# Shaping an antibody Fv against a phage head-tail connector protein

A tryptophan in a loop marks this binding site, and side chains from both antibody chains gather around it. It belongs to the target, a phage gp6-like head-tail connector protein from Rhodobacterales.

Target sequence: MVALVQLEETKLALRVWHDDDDIDLSGIIEAASEAVIDYLDTRAESYLTFDSGGDIASESSVPEKIKRATMIVCQHLYEPDDDAKMGPGGLPHRAEMLLYRLADPPLA

Starting Fv: VH: QVQLQQSGPRLVRPSQTLSLTCAISGDSVSNSLRPWSWIRQSPSRGLEWLGRTLMVYEVLNDYAVSVKSRITVNPDTSRNQFTLQLNSVTPEDTALYYCARDFYDRSGSGPYFDYWGQGTLVTVSS VL: QSALTQPASVSGSPGQSITISCTGTSSDIMKINYVSWYQQHPDKAPKVLLYEVSKRASGVSSRFSGSKSGNTASLTISGLQAEDQADYHCSSILNKYEIVFGGGTKLTVL

The two are predicted to dock like this:
């Protein structure tokens, strides 16, 4: 079970001031985290540390850009904006702007 | 213990920008679990929440609709403070201005203001 | 007009119980579960009494209690004392982005 961001900080960033959606938000965090890891593909292990169970070993070790992108995906899943621009990789464009150089580094 | 210390000018002329600073001790403006707010008080409108800043991997700001076109709240991590800038002031912006810490955790649900600055009376007049 | 309505003033005698109401007037406030209450003495910053309708902040006397019915939250002060004479403000969340205060209630202890 993979989470790149914590529930408590995600609720604050999404301005969710109640506990009624905690189970739904936890699932959204997992889905968003999996989507971001899938976008990074083979490069994910260059930036993230996984434990033996395949989970993130420490959330404090997750790079800020990856956390910000995950929050953007969480926002999209929780409160979809039909006008939001989607990137070619299937994530919201704002999230892909943070990730694209991490996933496909420039050729030397 | 958390303390909030305000500073800034007490007299501002109409059409100018009101600028106030709130220095934080005992906590950090970059604390991802703590929004930081500006609130003002006047006899005619009572307490009026103006806006907040929150640093969760990026700066997130929320502003009251009544002032949204004129307000900016900025964190400053190097000085551990946050500022209020209110543009194009009129005499109706004369008020006692407070900074405050928004407190939220899962056990409490929803924010409340647990620490307040001392207040700065700002007068807008010629 | 504020989205939260409070009576302008209330009064009571020492030892009595009094109740101050805070009523949401916007549809976004109609699910008012996160009301907080503040006490403000003259020339002082507000001090939080209650949050999440009925939870007492640290160090607040059990004489202060809160409740909710429909879109109205209530602050009850039992065993009224002279030092309870102050302004009382309610606050809640509007449109998830904004914090709003009621107009305030002046409590006079007779």
């Amino acid at each position: 079970m993979v989470a790149l961001v914590q529930l408590e900080e995600t609720k604050l960033a999404l301005r969710v001031w109640h506990d009624d959606d905690d189970i739904d938000l936890s699932g959204i965090i997992e889905a968003a985290s999996e989507a971001v890891i899938d976008y990074l593909d083979t490069r994910a292990e260059s930036y993230l540390t996984f434990d033996s169970g395949g989970d993130i070993a420490s959330e404090s070790s997750v790079p800020e850009k990856i956390k910000r992108a995950t929050m953007i995906v969480c926002q999209h899943l929780y409160e979809p904006d039909d006008d939001a621009k989607m990137g070619p990789g299937g994530l919201p464009h704002r999230a892909e702007m943070l990730l694209y150089r991490l996933a496909d580094p420039p050729l030397a | 213990q958390v303390q909030l210390q305000q500073s800034g000018p007490r007299l501002v002329r109409p059409s100018q920008t009101l600028s106030l600073t709130c220095a934080i001790s005992g906590d950090s403006v970059s604390n991802s679990l703590r929004p930081w707010s500006w609130i003002r008080q006047s006899p005619s409108r009572g307490l009026e929440w103006l806006g907040r800043t929150l640093m969760v991997y990026e700066v997130l700001n929320d502003y009251a609709v009544s002032v949204k076109s004129r307000i900016t709240v900025n964190p400053d991590t190097s000085r551990n403070q946050f500022t209020l800038q209110l543009n194009s002031v009129t005499p109706e912006d004369t008020a006692l201005y407070y900074c405050a810490r928004d407190f939220y955790d899962r056990s409490g649900s929803g924010p409340y203001f647990d620490y307040w600055g001392q207040g700065t009376l700002v007068t807008v007049s010629s | 007009q504020s989205a939260l309505t409070q009576p302008a003033s209330v009064s009571g005698s020492p030892g009595q119980s009094i109740t101050i109401s805070c009523t949401g007037t916007s549809s976004d406030i109609m699910k008012i579960n996160y009301v907080s209450w503040y006490q403000q003495h003259p020339d002082k910053a507000p001090k939080v009494l209650l949050y999440e309708v009925s939870k007492r902040a640290s160090g607040v006397s059990s004489r202060f209690s809160g409740s909710k019915s429909g879109n109205t939250a209530s602050l009850t002060i039992s065993g009224l004392q002279a030092e309870d004479q102050a302004d009382y403000h309610c606050s809640s969340i509007l449109n998830k982005y904004e914090i709003v205060f009621g107009g305030g209630t002046k409590l006079t202890v007779l």

Every structure and every effect on binding below is computed, not measured. Binder residues carry the label HC (heavy chain) or LC (light chain), and unlabelled residues belong to the target. Numbering is sequential along each chain. Each mutant is built on the template, the best design so far, and compared with it.

## Mutant 1: HC L60F

HC Leu60, in CDR-H2, rests against Ala13 on a target helix, and L60F replaces it with an aromatic residue. This mutant is predicted to bind less strongly, so the leucine stays. No reliable pose emerges to explain the loss, though a rigid ring may fit poorly so close to the helix.

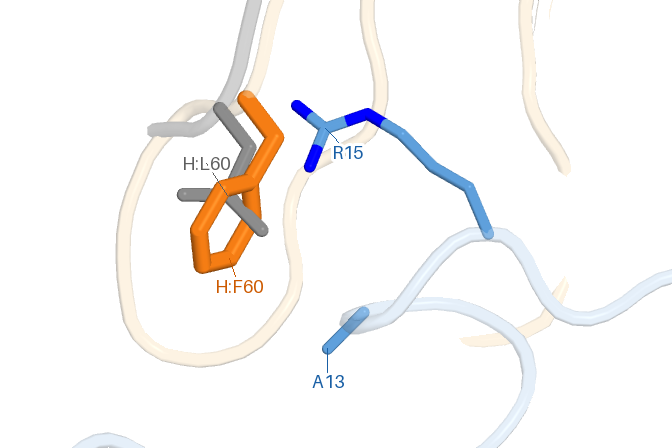
HC L60F is shown near Ala13 and Arg15, with the old side chain gray, the new one orange and target residues blue. Here and below, any dashes link polar atoms that lie close in one sampled model; the text follows the consensus of the predictions, so the two can differ.

## Mutant 2: HC Y104F

In CDR-H3, HC Tyr104 lies against Leu12 and the loop tryptophan, Trp17, and hydrogen-bonds to the backbone of Val16. Y104F removes its hydroxyl. Predicted binding rises, and the mutant becomes the template.

HC Phe104 keeps both packing partners without the hydrogen bond, and HC Arg52 no longer sits close to the like-charged Arg15. The ring appears to be the useful part of this residue, although the contacts leave the source of the gain uncertain.

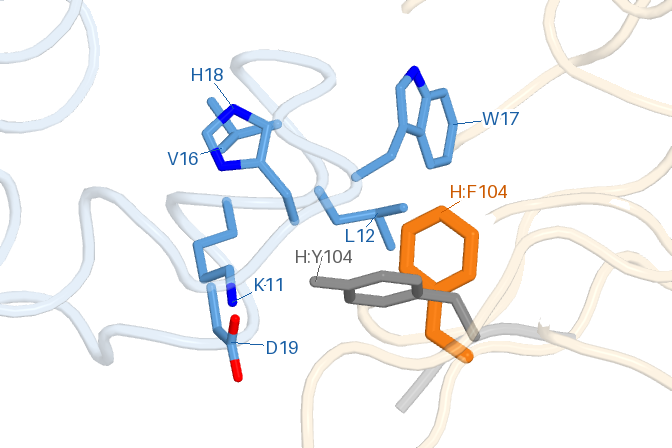
HC Y104F is shown with Leu12, Val16, Trp17 and their target neighbours.

## Mutant 3: HC F104W

F104W enlarges the ring that touches Leu12 and Trp17. With this edit, the binder is expected to bind far less tightly, and the template keeps phenylalanine. The mutant cannot be placed with confidence; plausibly the space accepts one ring but not a fused pair.

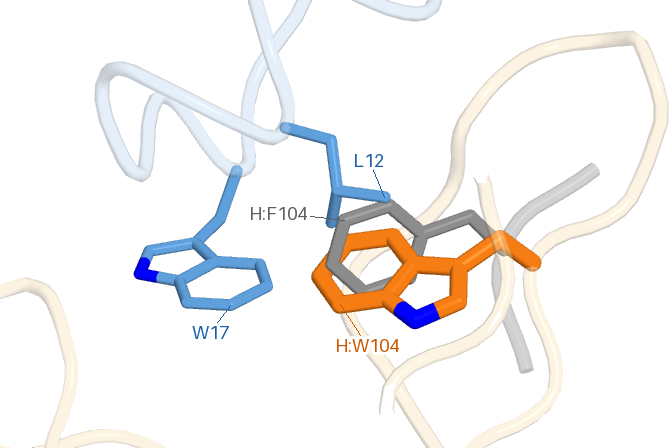
HC F104W is laid onto the template's pose beside Leu12 and Trp17.

## Mutant 4: HC L54I

HC Leu54 in CDR-H2 also touches Leu12, and L54I moves its branch point nearer the backbone. The prediction is that binding is up, so the edit is carried forward.

HC Ile54 still meets Leu12, while HC Val56 now reaches Leu12 and HC Tyr57 reaches Val5. The change of shape may settle the surrounding loop against the target.

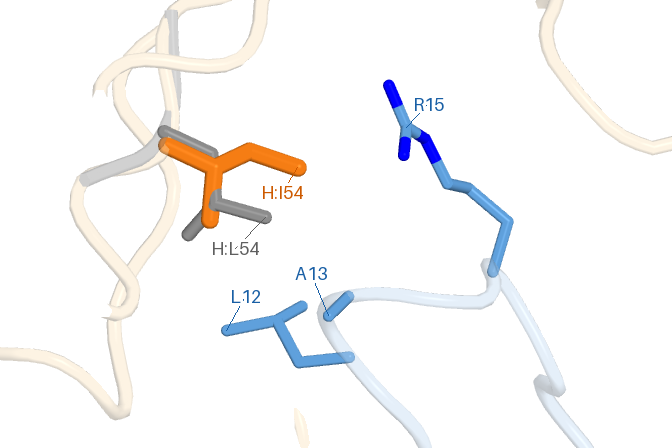
HC L54I appears with Leu12, Ala13 and Arg15.

## Mutant 5: LC K96E

LC Lys96 in CDR-L3 forms a salt bridge with Glu79 and a backbone hydrogen bond to Trp17. K96E reverses its charge. Modelled binding goes down sharply, and the lysine is retained. There is no trustworthy pose, but repulsion between the new glutamate and Glu79 is a likely cause.

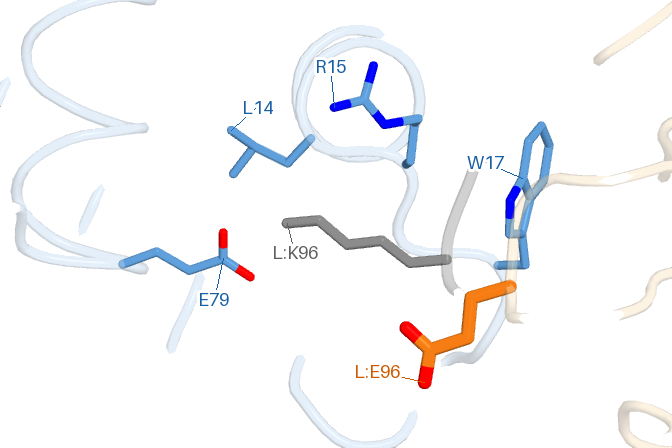
LC K96E is drawn with Leu14, Arg15, Trp17 and Glu79.

## Mutant 6: LC I32R

LC Ile32 in CDR-L1 has no consistent contact with the target, and I32R gives it a long, positive side chain. The mutant is predicted to bind more strongly and becomes the template.

LC Arg32 forms a salt bridge with Asp20 and lies against His18, to which it also hydrogen-bonds. These additions seem to outweigh a lost contact between HC Glu58 and Arg68.

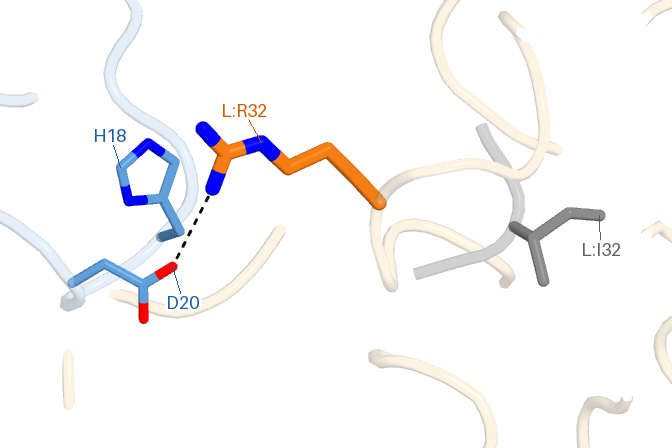
LC I32R is shown by His18 and Asp20, with the old binder laid onto the new pose.

## Mutant 7: HC R106S + LC I93L

HC Arg106 in CDR-H3 only grazes Glu8, and LC Ile93 in CDR-L3 sits against Trp17. HC R106S + LC I93L shortens the first and reshapes the second. Modelled binding rises, and both edits join the template.

HC Ser106 nestles against Glu8 and makes a backbone hydrogen bond to Lys11, while LC Leu93 stays on Trp17. HC Glu58 regains Arg68, and LC Arg32 loses its hydrogen bond to His18. Serine may let the loop approach the helix, but neither edit can be credited alone.

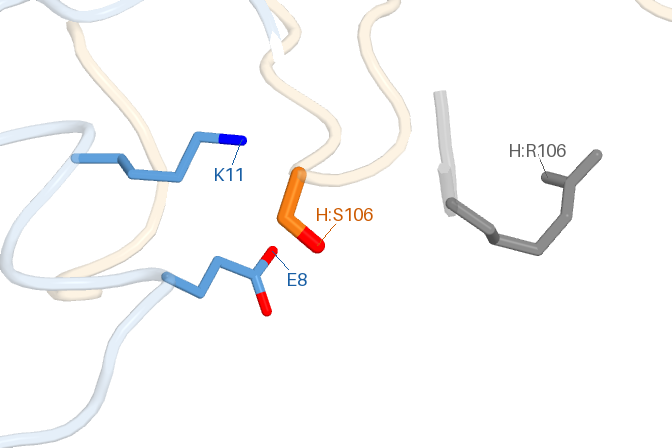
HC R106S is shown by Glu8 and Lys11, with the old binder laid onto the new pose.

## Mutant 8: HC E58Q

HC Glu58 in CDR-H2 contacts Arg68 and forms a salt bridge with Arg94. E58Q removes the charge while preserving size. The binder is expected to bind about as tightly, and the template is unchanged. HC Gln58 lacks the bridge and only brushes Arg68, which suggests that this ion pair adds little net benefit.

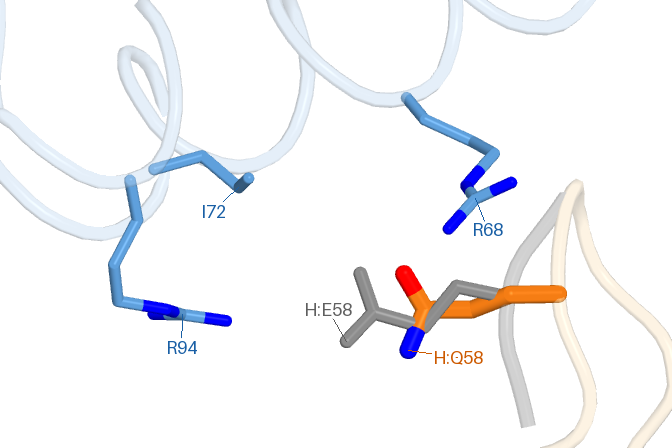
HC E58Q appears with Arg68, Ile72 and Arg94.

## Mutant 9: HC F104Y

HC Phe104 now touches Glu8, Lys11, Leu12 and Trp17, and F104Y restores its hydroxyl. The computed verdict is that binding is roughly flat, so phenylalanine stays.

HC Tyr104 recovers the hydrogen bond to the Val16 backbone but packs only against Trp17, and HC Arg52 again approaches Arg15. Gains and losses may cancel. Comparison with mutant 2 suggests that the preference for phenylalanine depends on the surrounding sequence.

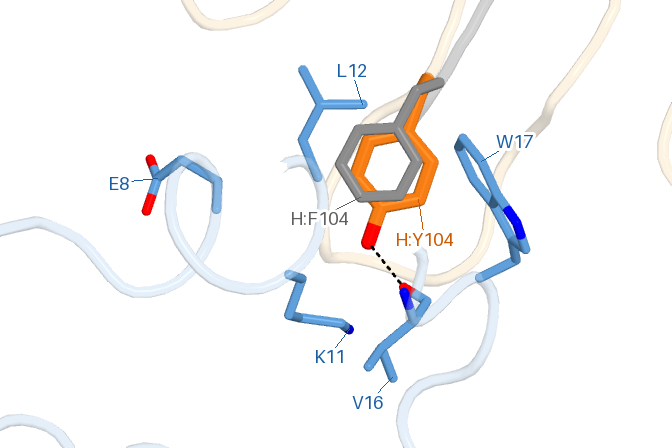
HC F104Y is drawn with Glu8, Lys11, Leu12, Val16 and Trp17.

## Mutant 10: HC Y57G

HC Tyr57 in CDR-H2 lies among the helical residues Glu9, Glu64, Lys67, Arg68 and Met71. It hydrogen-bonds to Glu9 and Lys67 and makes a backbone hydrogen bond to Arg68. Y57G deletes the side chain. Predicted binding goes down steeply, and the edit is dropped.

HC Gly57 scarcely reaches Glu64 and Arg68, and neighbouring contacts with Glu9 and Leu12 disappear. HC Val56 gains Met71 and HC Glu58 forms a salt bridge with Arg68, but these apparently cannot replace the ring.

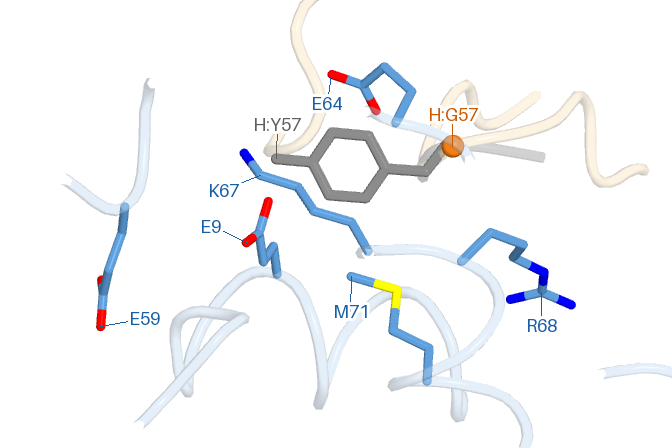
HC Y57G is shown with target residues including Glu9, Glu64, Arg68 and Met71.

## Mutant 11: HC Y57F

Y57F keeps the ring of HC Tyr57 but removes the hydroxyl available to Glu9 and Lys67. This mutant is predicted to bind about as strongly, and the template keeps tyrosine.

HC Phe57 makes no hydrogen bonds, yet contacts Val5, Glu9, Ala13, Lys67, Arg68 and Met71. Aromatic packing therefore seems to supply most of this position's value.

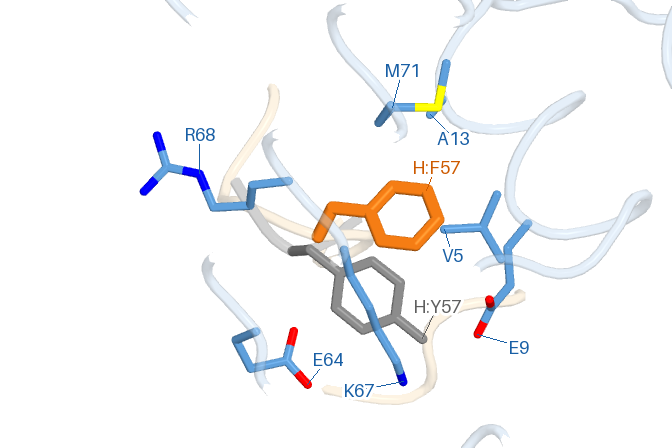
HC Y57F appears with target residues including Val5, Glu9, Ala13, Lys67 and Met71.

## Mutant 12: HC Y57N

Y57N puts a small polar amide where HC Tyr57 spans from Glu9 to Met71. Predicted binding drops heavily, so tyrosine remains. HC Asn57 touches only Lys67, and HC Ser32 loses its hold on Glu9. Hydrogen-bonding capacity appears to be no substitute for a broad ring.

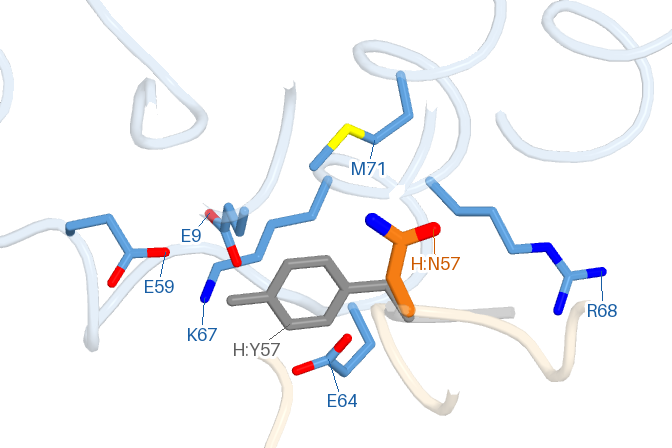
HC Y57N is drawn with target residues including Glu9, Lys67, Arg68 and Met71.

## Mutant 13: HC V56Y

Next door in CDR-H2, HC Val56 fits against Glu9, Leu12 and Ala13, and V56Y makes it much larger. The binder is expected to bind far less tightly, and valine is kept. No dependable pose is available, but tyrosine probably overfills the space against the helix.

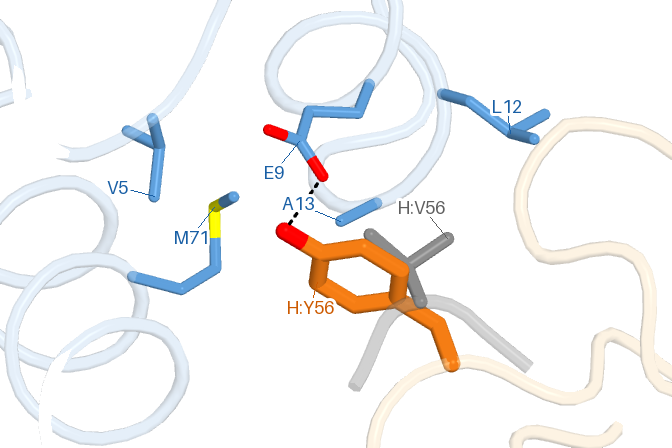
HC V56Y is shown with Val5, Glu9, Leu12, Ala13 and Met71.

## Mutant 14: HC S109E

HC Ser109 in CDR-H3 makes no lasting target contact, and S109E adds length and negative charge. The prediction has binding up, and the edit enters the template.

HC Glu109 leans on His18, HC Gly110 gains a backbone-to-backbone hydrogen bond with Trp17, and HC Ser106 adds packing against Lys11, although HC Phe104 loses Glu8. No new salt bridge appears, so the benefit may come from a better-seated loop.

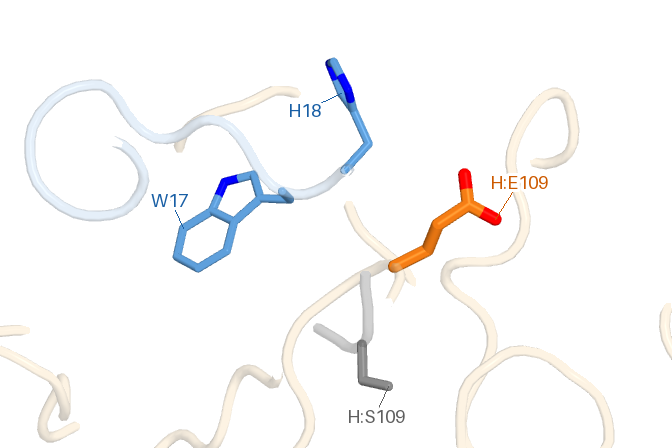
HC S109E appears beside Trp17 and His18.

## Mutant 15: HC L60W

HC Leu60 now contacts Ala13 and Arg15, and L60W installs the largest aromatic side chain. Computed binding goes down by a wide margin, and leucine stays.

HC Trp60 retains only Arg15, while packing is lost between HC Ser32 and Glu9 and between HC Ser106 and Lys11. Together with mutant 1, this suggests that aromatic bulk here disturbs the fit against the helix.

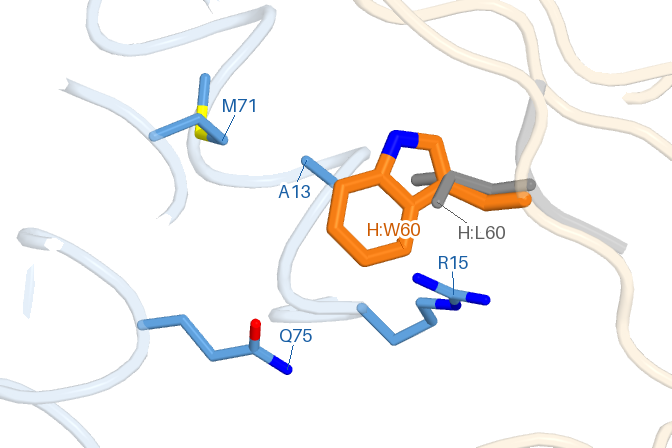
HC L60W is drawn with Ala13, Arg15, Met71 and Gln75.

## The final design and what the target wants

The best design is mutant 14, which is predicted to bind far more strongly than the start and has a confidently modelled interface. It carries HC L54I + Y104F + R106S + S109E and LC I32R + I93L.

Final Fv: VH: QVQLQQSGPRLVRPSQTLSLTCAISGDSVSNSLRPWSWIRQSPSRGLEWLGRTIMVYEVLNDYAVSVKSRITVNPDTSRNQFTLQLNSVTPEDTALYYCARDFFDSSGEGPYFDYWGQGTLVTVSS VL: QSALTQPASVSGSPGQSITISCTGTSSDIMKRNYVSWYQQHPDKAPKVLLYEVSKRASGVSSRFSGSKSGNTASLTISGLQAEDQADYHCSSLLNKYEIVFGGGTKLTVL

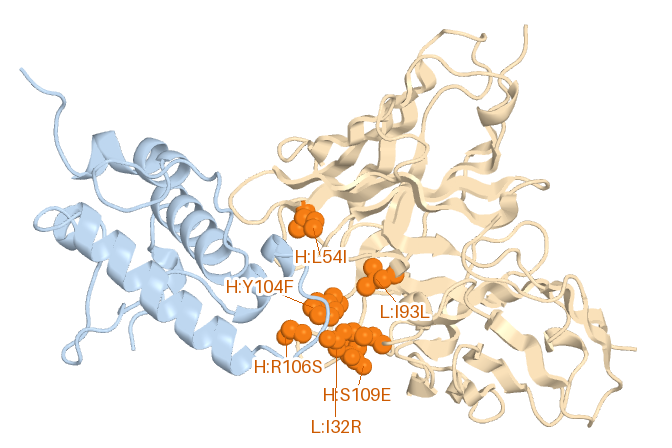
The final complex shows the target in pale blue and the binder in pale orange, with side chains that differ from the start as orange spheres.

The predictions favor two aromatic anchors. HC position 57 needs a ring against the helical surface around Glu9, Lys67 and Met71, and tyrosine or phenylalanine serves. HC position 104 suits a single ring beside Trp17, with phenylalanine matching or beating tyrosine. HC Arg52, HC Pro111, LC Tyr34 and LC Leu93 complete the enclosure of that tryptophan.

Near Leu12 and Ala13, the predictions favor compact aliphatic residues: HC Ile54, HC Val56 and HC Leu60. Along the target's loops they favor complementary charges, LC Lys96 for Glu79 and LC Arg32 for Asp20, along with HC Glu109 reaching His18. The small HC Ser106 is supported only in combination with LC Leu93.

The changes to avoid, on these predictions, are aromatic bulk at HC positions 56 and 60, tryptophan at HC position 104, loss of the ring at HC position 57, and a negative charge at LC position 96.